The target was a Costars family protein from a flowering plant (Mesangiospermae), possibly a single domain of it, and the binder was an antibody Fv. Binding effects and structures alike were predicted by computation, and none was measured experimentally.

Target sequence: MNVEEEVGKLKEEIQRLGQQQPDGSYKVKFGVLFNDDRCANIFEALVGTLRAAKKRKFVTYDGELLLQGVHDNVEITLLPPVVAAA

Starting design: VH: EVQLQESGAELMKPGASVKISCKATGYTFTKYYTEWIKQRPGHSLEWIGEIFPKLNDIYYNEKVKGKVTFTADASSNTAYMQLSSLTSEDSAVYYCARDSTVGVYWGQGTTLTVSS VL: DIELTQSPATLSVTPGDSVSLSCRASQSISNFLHWYQQKSHESPRLLIKYASESVSGIPSRFSGSGSGTDFTLSINSVETEDFGVYFCQQSLTLLLTFGGGTKLDIK

Predicted complex (target, then binder):
Amino acid sequence: MNVEEEVGKLKEEIQRLGQQQPDGSYKVKFGVLFNDDRCANIFEALVGTLRAAKKRKFVTYDGELLLQGVHDNVEITLLPPVVAAA
Amino acid sequence: EVQLQESGAELMKPGASVKISCKATGYTFTKYYTEWIKQRPGHSLEWIGEIFPKLNDIYYNEKVKGKVTFTADASSNTAYMQLSSLTSEDSAVYYCARDSTVGVYWGQGTTLTVSS
Amino acid sequence: DIELTQSPATLSVTPGDSVSLSCRASQSISNFLHWYQQKSHESPRLLIKYASESVSGIPSRFSGSGSGTDFTLSINSVETEDFGVYFCQQSLTLLLTFGGGTKLDIK
């Protein structure tokens, strides 16, 4: 599975587990993703997939070295599709 | 036990290329980023970049763009950093490290000396 | 880029003294600040993670405090094995950056 497919699946899982915001974004806590059984079966290394998605500007969250148990409450924001840029 | 073993010291001439290896044991190599860090004598640590082996997801520090190339071999649990067009500014100790949700592990360092 | 400024550059102490080392960030990094010790000819060793979290195998005389922009590493009753260089490092965002270091010398 290539990085584009993993990020695509990550978007779907954040939409499933997260709460949609008025601006069209979705928010979900790191701990919710990390502990979800379906995510555990899809992503071999969730933290790595999250960092790849952040580098590609599909998600945003504080930190690069998130720790299970310490950063479970860090909020992952799935950004809405980019509005057509000028 | 998590262990990162780097390749041995290198003495190189300007203009050459070198490939430094970092062999991982004691963990699932594909689940973690491998970080590369440079330390020139008497200087602080400088982050070079990272590779996520399973996805071949790579990030380079802008200051080293065009100088370094990261690769990884999942079958041997080994990450590689190639430096090209060597100059005396490349003389340093190079570390690999595991980026982790449960701590950070460092290789022993590879000393690179570039001299005429 | 987030700059980390460490002070003092060098600190000379007698074993048994208690010391504090400072790290200041150019912008808020919340608690995404880590402390390393590096002895001569060795790789860095993680001492404190996330500003104040203890690390397994690190003596309890090492402690960290602070958040935002101002961080402190404290060493209670310095031992001879503690002499070396101490670095702070931020992990809030890429590019990951290190401070310039504080050298802890014997007086």

The site took in the target's N-terminus, a helical stretch carrying Arg51, Lys54, Lys55 and Arg56, and a loop with acidic Asp62 and Glu64 followed by Leu65, Leu66 and Leu67. Binder residues are marked VH or VL and numbered sequentially along each chain; unmarked residues are the target's.

## Step 1: VH 59, 99, 101

VH Tyr59→Trp, Asp99→Asn and Thr101→Pro together increased predicted affinity. The starting design had no reliable pose. Now VH Trp59 lay against Lys55, VH Asn99 against Leu65, and VH Pro101 across Val47 and the leucine run, a suitably nonpolar surface for its ring. This became the working design.

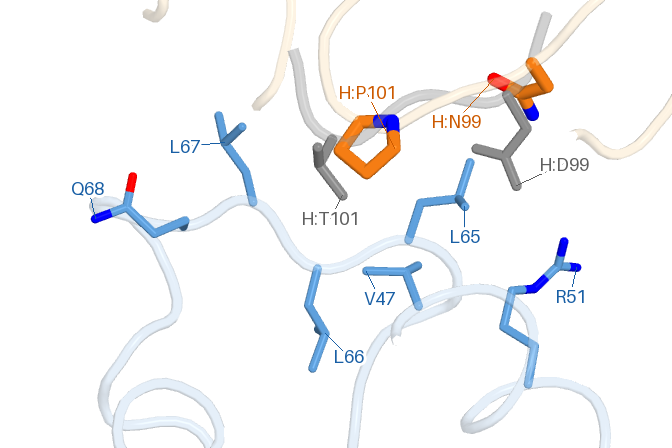
VH Thr101→Pro and Asp99→Asn near Val47 and Leu65 to Leu67, with old side chains gray, new ones orange and target residues blue. Dashes in these pictures mark polar contacts in a single prediction; the discussion ignores those that don't recur across predictions.

## Step 2: VH 31

With VH Lys31→Leu, predicted affinity was higher, and the mutation was kept. Both side chains rested on Glu44, so the contacts did not explain the gain.

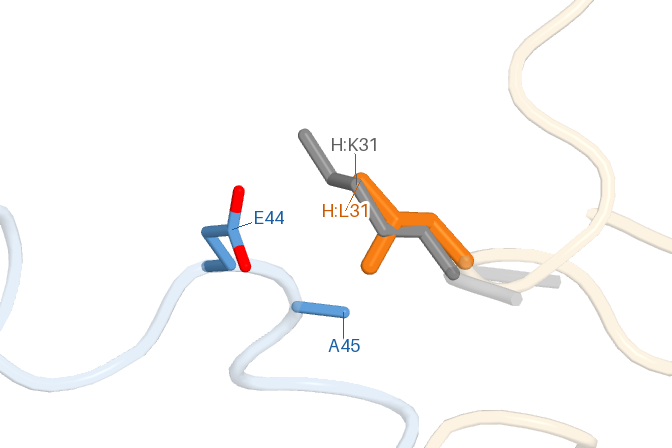
VH Lys31→Leu beside Glu44 and Ala45.

## Step 3: VH 102, 104; VL 92, 94

VH Val102→Asn and Val104→Leu, with VL Leu92→Asp and Leu94→Pro, made a better predicted binder, and all were carried forward. The VH pair had little target contact before or after. VL Asp92 still hydrogen-bonded to Gly63 and added a backbone hydrogen bond to Lys54, though it sat near the like-charged Asp62. VL Pro94 extended the leucine's contact with Lys55 to Lys54 and Glu64. A closer CDR-L3 fit may have outweighed contacts lost at Val47, Ala52 and His71.

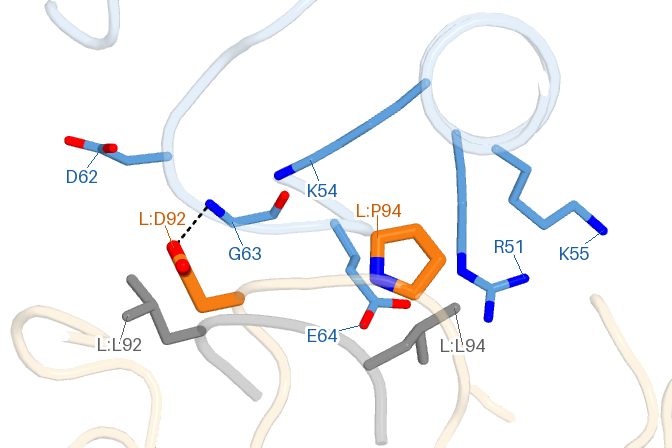
VL Leu92→Asp and Leu94→Pro near Lys54, Lys55 and Asp62 to Glu64.

## Step 4: VH 59, 101

Reverting VH Trp59→Tyr and Pro101→Thr was predicted to weaken binding greatly. The tryptophan had covered Lys55 and Arg56, whereas tyrosine only grazed Lys55, and threonine lost the proline's contact with Leu66. Either loss could have been responsible. The working design stood.

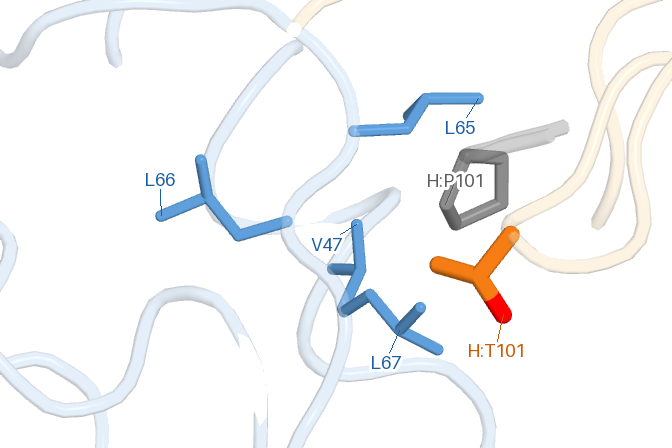
VH Pro101→Thr beside Leu65, Leu66 and Leu67.

## Step 5: VH 59; VL 95

VH Trp59→Tyr with VL Leu95→Asn gave much lower predicted affinity and was discarded. Tyrosine again missed Arg56, while VL 95 gave up only a marginal contact with Glu64. This suggested that the larger indole better suited the long basic side chains, although the mutation was not isolated.

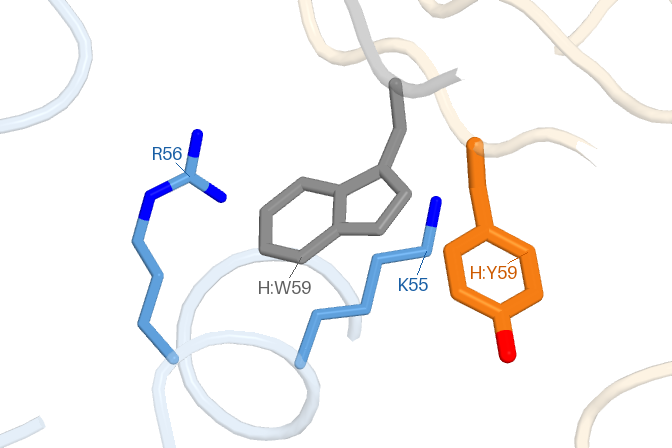
VH Trp59→Tyr beside Lys55 and Arg56.

## Step 6: VL 32, 53, 91

Predicted affinity increased with VL Phe32→Tyr, Glu53→Leu and Ser91→Ala, which joined the working design. VL Tyr32 kept the ring's contacts with Asp62, Gly63 and His71 and added a hydrogen bond to the Asp62 backbone. VL Leu53 reached the nonpolar Val70, where glutamate had made no lasting contact, and VL Ala91 preserved a backbone hydrogen bond with Glu64. VL Tyr50 also engaged Leu65 and Leu67.

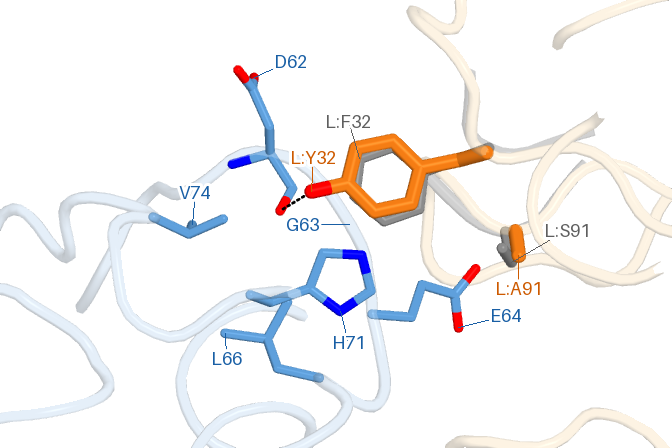
VL Phe32→Tyr and Ser91→Ala near Asp62, Gly63, Glu64 and His71.

## Step 7: VH 33; VL 32

VH Tyr33→Arg with VL Tyr32→Phe made a far poorer predicted binder and was not kept. No dependable pose remained. VH Tyr33 had lain on Gly48, Arg51 and Lys55, so arginine there would plausibly have been repelled by the basic helix.

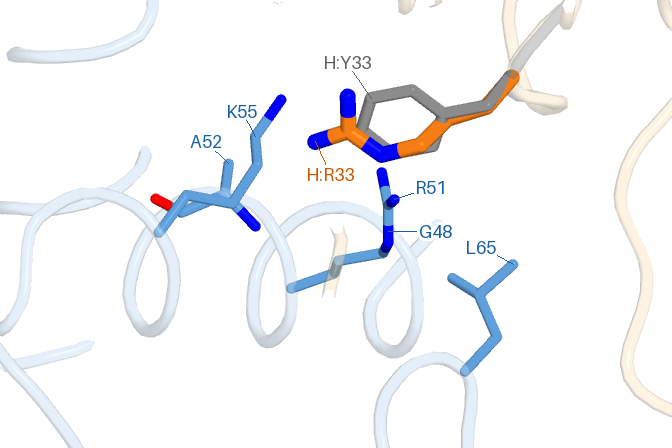
VH Tyr33→Arg, overlaid on the earlier pose, near Gly48, Arg51 and Lys55.

## Step 8: VH 33; VL 32

After VH Tyr33→Phe and VL Tyr32→Leu, predicted affinity decreased sharply, and both were dropped. VH Phe33 stayed on Gly48 and Arg51 but traded Lys55 for Leu65. VL Leu32 touched only Gly63, losing Asp62 and His71, perhaps for want of a broad, flat ring.

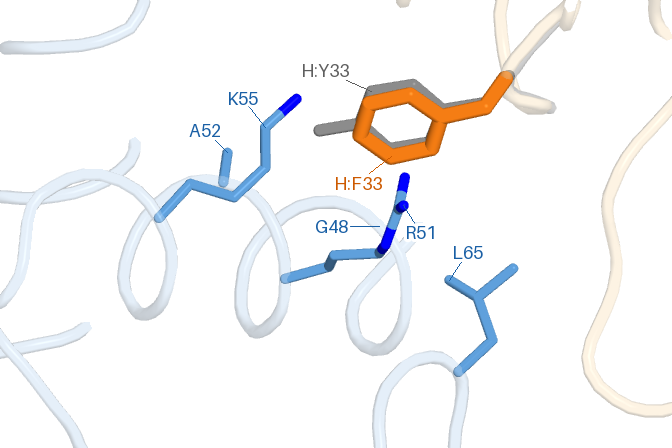
VH Tyr33→Phe near Gly48, Arg51, Lys55 and Leu65.

## Step 9: VH 53; VL 93

VH Pro53→Val and VL Thr93→Asp were predicted to strengthen binding and were adopted. Neither new residue touched the target consistently, and the threonine had only brushed Lys54 and Glu64. The benefit may have been indirect, since VH Asn99 gained a hydrogen bond to Glu64.

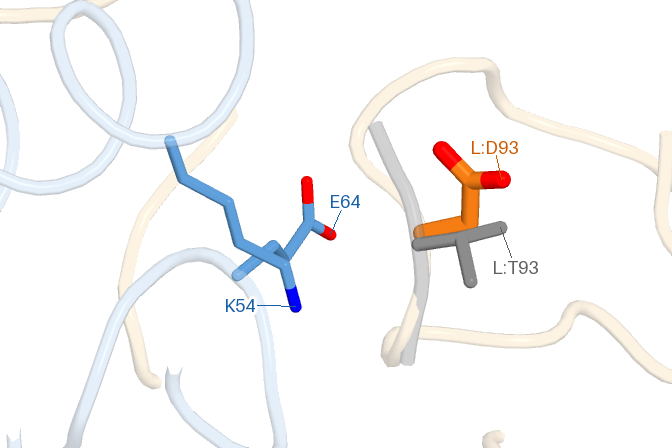
VL Thr93→Asp near Lys54 and Glu64.

## Step 10: VH 57; VL 30, 32

VH Asp57→Glu, VL Ser30→Glu and VL Tyr32→Ile left predicted affinity far lower and were set aside. VH Glu57 kept the salt bridges to Lys55 and Arg56 but lost Val3. VL Glu30 brought negative charge against Asp62, and VL Ile32 retained only Gly63. The salt bridge from VH Glu35 to Arg51 also disappeared, leaving several possible causes.

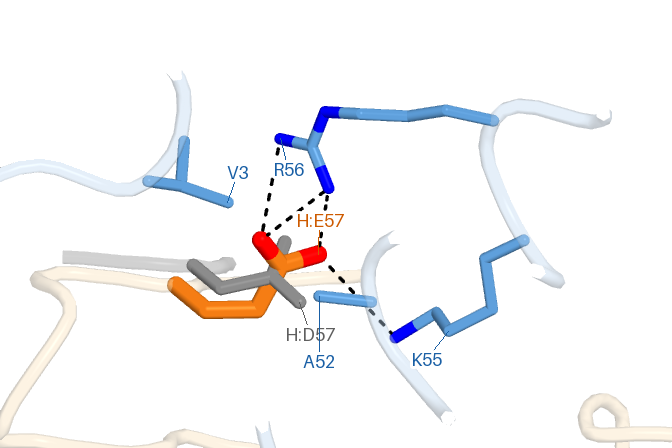
VH Asp57→Glu near Val3, Lys55 and Arg56.

## Step 11: VL 32

VL Tyr32→Arg alone decreased predicted affinity, so tyrosine stayed. Arginine touched Asp62 and Gly63 but formed no salt bridge, and lost His71 and the hydrogen bond to the Asp62 backbone. VL Tyr50 and Ala91 lost their hydrogen bonds to the same loop, suggesting that the ring helped seat its neighbours.

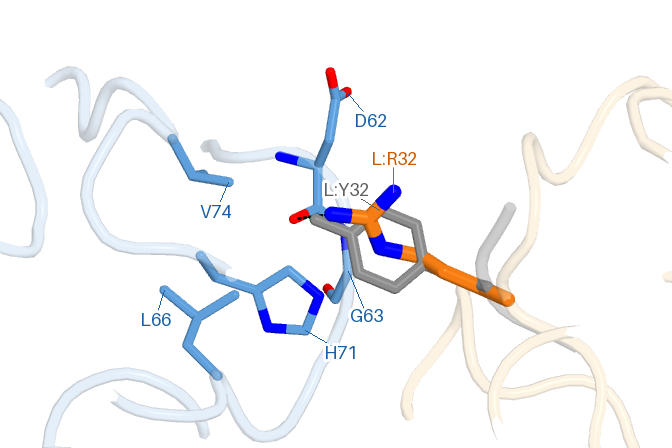
VL Tyr32→Arg near Asp62, Gly63 and His71.

## Step 12: VL 30

VL Ser30→His left predicted affinity essentially unchanged and was not adopted. Histidine leaned on Asp62, which serine had scarcely reached, but this extra contact apparently added little.

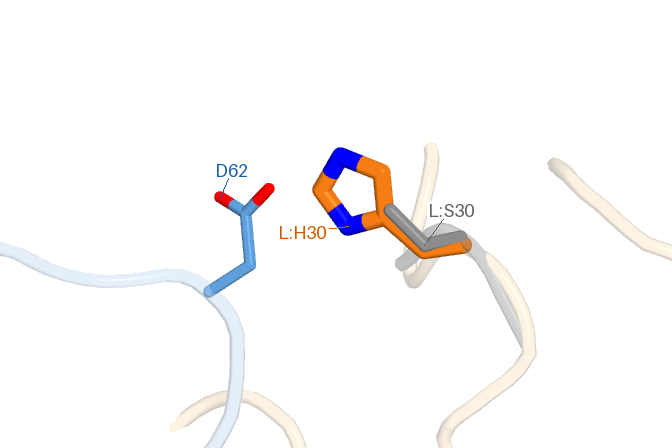
VL Ser30→His beside Asp62.

## Step 13: VH 55; VL 92, 96

The combination of VH Leu55→Thr, VL Asp92→His and VL Leu96→Trp was a much poorer predicted binder and was abandoned. VH Thr55 still touched Val3 but lost the backbone hydrogen bond to it and the contact with Glu6. VL His92 hydrogen-bonded to Asp62, giving up the aspartate's bonds to Gly63 and Lys54, including a salt bridge to the latter. VL Trp96 pressed on Arg51 and Glu64, which leucine had only skimmed, and its bulk may have disrupted the salt bridge from VH Glu35 to Arg51.

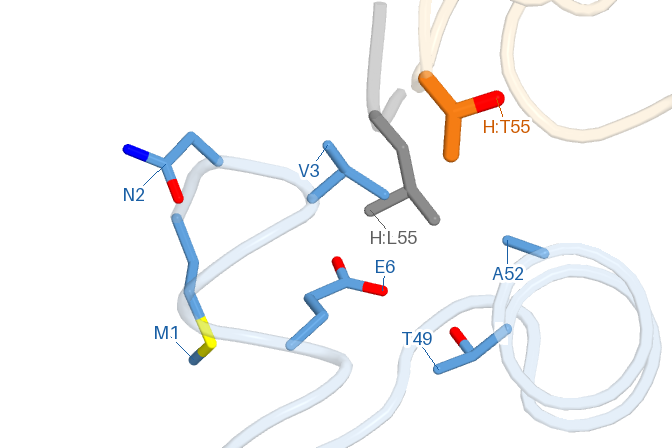
VH Leu55→Thr near Val3 and Glu6.

## Step 14: VH 31, 50, 56

Predicted affinity decreased steeply with VH Leu31→Met, Glu50→Gln and Asn56→Gly, and none was retained. VH Met31 matched the leucine's contacts with Glu44 and Ala45, and VH 56 stayed marginal. The likeliest cost was at VH 50, where neutral glutamine hydrogen-bonded to Lys55 but could not replace the salt bridges to Arg51 and Lys55.

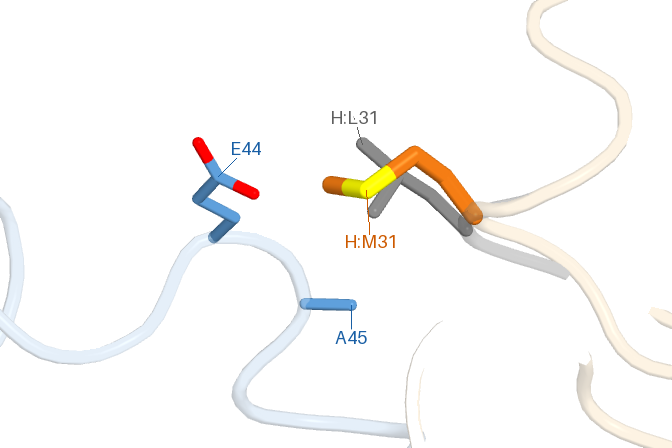
VH Leu31→Met beside Glu44 and Ala45.

## Step 15: VH 59, 101, 102; VL 94

VH Trp59→Tyr, Pro101→Val and Asn102→Asp, with VL Pro94→Leu, were predicted to weaken binding substantially and were not carried forward. VH Tyr59 once more missed Arg56, VH Val101 kept only Leu67 of the leucine run, and VH Asp102 lost a faint contact there. VL Leu94 preserved the proline's contacts and added Glu64, so the VH mutations seemed the likelier cause.

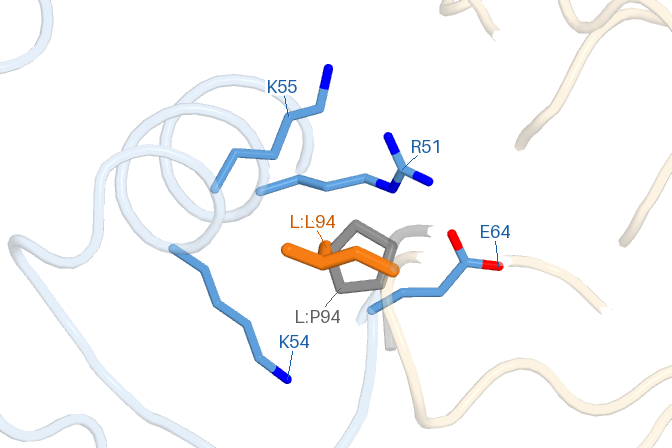
VL Pro94→Leu near Arg51, Lys54, Lys55 and Glu64.

## Step 16: VH 33, 57; VL 92, 96

With VH Tyr33→Lys, VH Asp57→Pro, VL Asp92→Ser and VL Leu96→Val, predicted affinity was far lower, and the working design stood. The variant could not be placed reliably on the target. It removed acids that had paired with Lys54, Lys55 and Arg56 and introduced a lysine where tyrosine had met Arg51, probably spoiling the charge match.

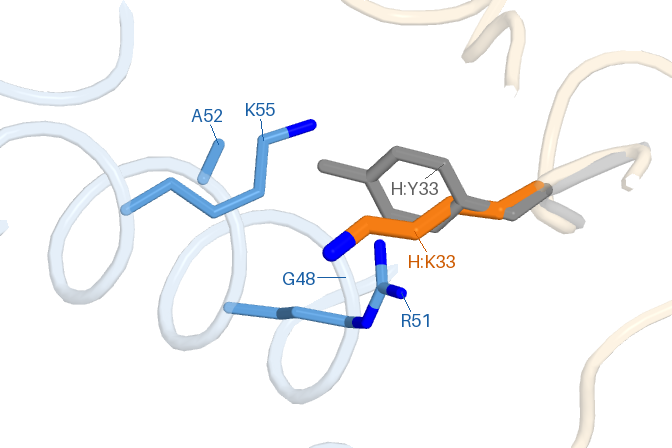
VH Tyr33→Lys, overlaid on the earlier pose, near Gly48, Arg51 and Lys55.

## Step 17: VL 32

VL Tyr32→Phe alone made about as good a predicted binder, and tyrosine was retained. Phenylalanine lost the hydrogen bond to Asp62 but still covered Asp62, Gly63 and His71, and added Leu66. The ring therefore seemed to matter more than the hydroxyl. This pointed to VH Arg33 as the problem in step 7, and to the other mutations as the source of the gain in step 6.

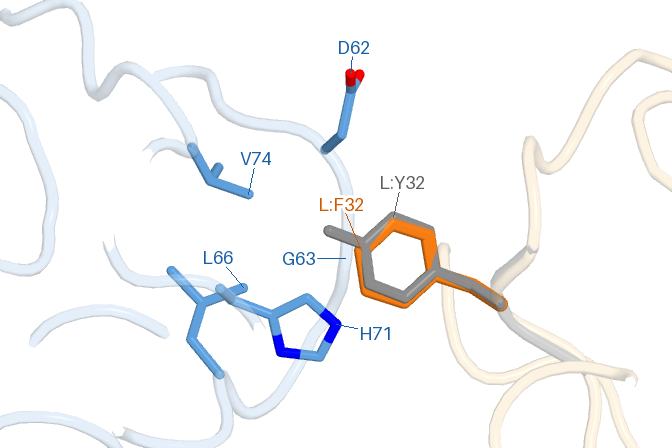
VL Tyr32→Phe near Asp62, Gly63, Leu66 and His71.

## Step 18: VH 100; VL 94

VH Ser100→Gly and VL Pro94→Glu lowered predicted affinity and were left out. VH 100 remained at the fringe of Leu65, while VL Glu94 kept the proline's contacts and added a salt bridge to Lys54. Elsewhere, however, hydrogen bonds from VH Leu55 to Val3 and VH Asn99 to Glu64 were lost. Both mutations could have made their loops more flexible, offsetting the new charge pair.

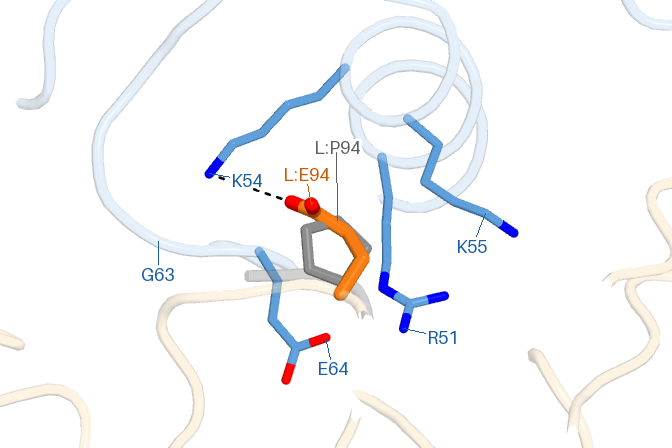
VL Pro94→Glu near Arg51, Lys54 and Lys55.

## Final design and target preferences

The working design from step 9 was the best overall, with a confidently modelled interface and far higher predicted affinity than the start.

Final design: VH: EVQLQESGAELMKPGASVKISCKATGYTFTLYYTEWIKQRPGHSLEWIGEIFVKLNDIWYNEKVKGKVTFTADASSNTAYMQLSSLTSEDSAVYYCARNSPNGLYWGQGTTLTVSS VL: DIELTQSPATLSVTPGDSVSLSCRASQSISNYLHWYQQKSHESPRLLIKYASLSVSGIPSRFSGSGSGTDFTLSINSVETEDFGVYFCQQADDPLLTFGGGTKLDIK

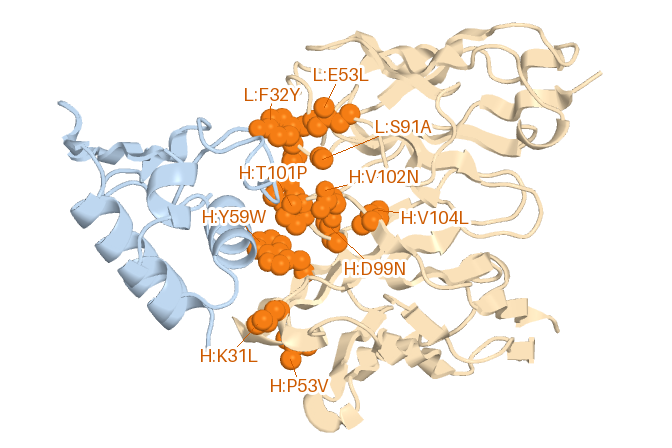
The final complex, with the target pale blue, the binder pale orange and side chains that differ from the start as orange spheres.

The predictions favored meeting the basic helix with acids and aromatic rings. VH Glu35, Glu50 and Asp57 and VL Asp92 supplied salt bridges to Arg51, Lys54, Lys55 and Arg56. VH Tyr33 covered Gly48 and Arg51, VH Trp59 spanned Lys55 and Arg56, and VL Pro94 sat against the same helix. Along the loop, they favored an aromatic ring at VL 32, proline at VH 101 on the leucine run, and hydrogen bonds from VH Asn99, VL Tyr50 and VL Ala91. Leucines at VH 31, VH 55 and VL 53 covered the edges near Glu44, Val3 and Val70.

The predictions argued against positive charge at VH 33, a smaller ring at VH 59, nonaromatic residues at VL 32, and loss of the acids facing the helix. Most of these preferences were inferred from grouped mutations; only those at VH 31 and VL 32 were supported by single changes.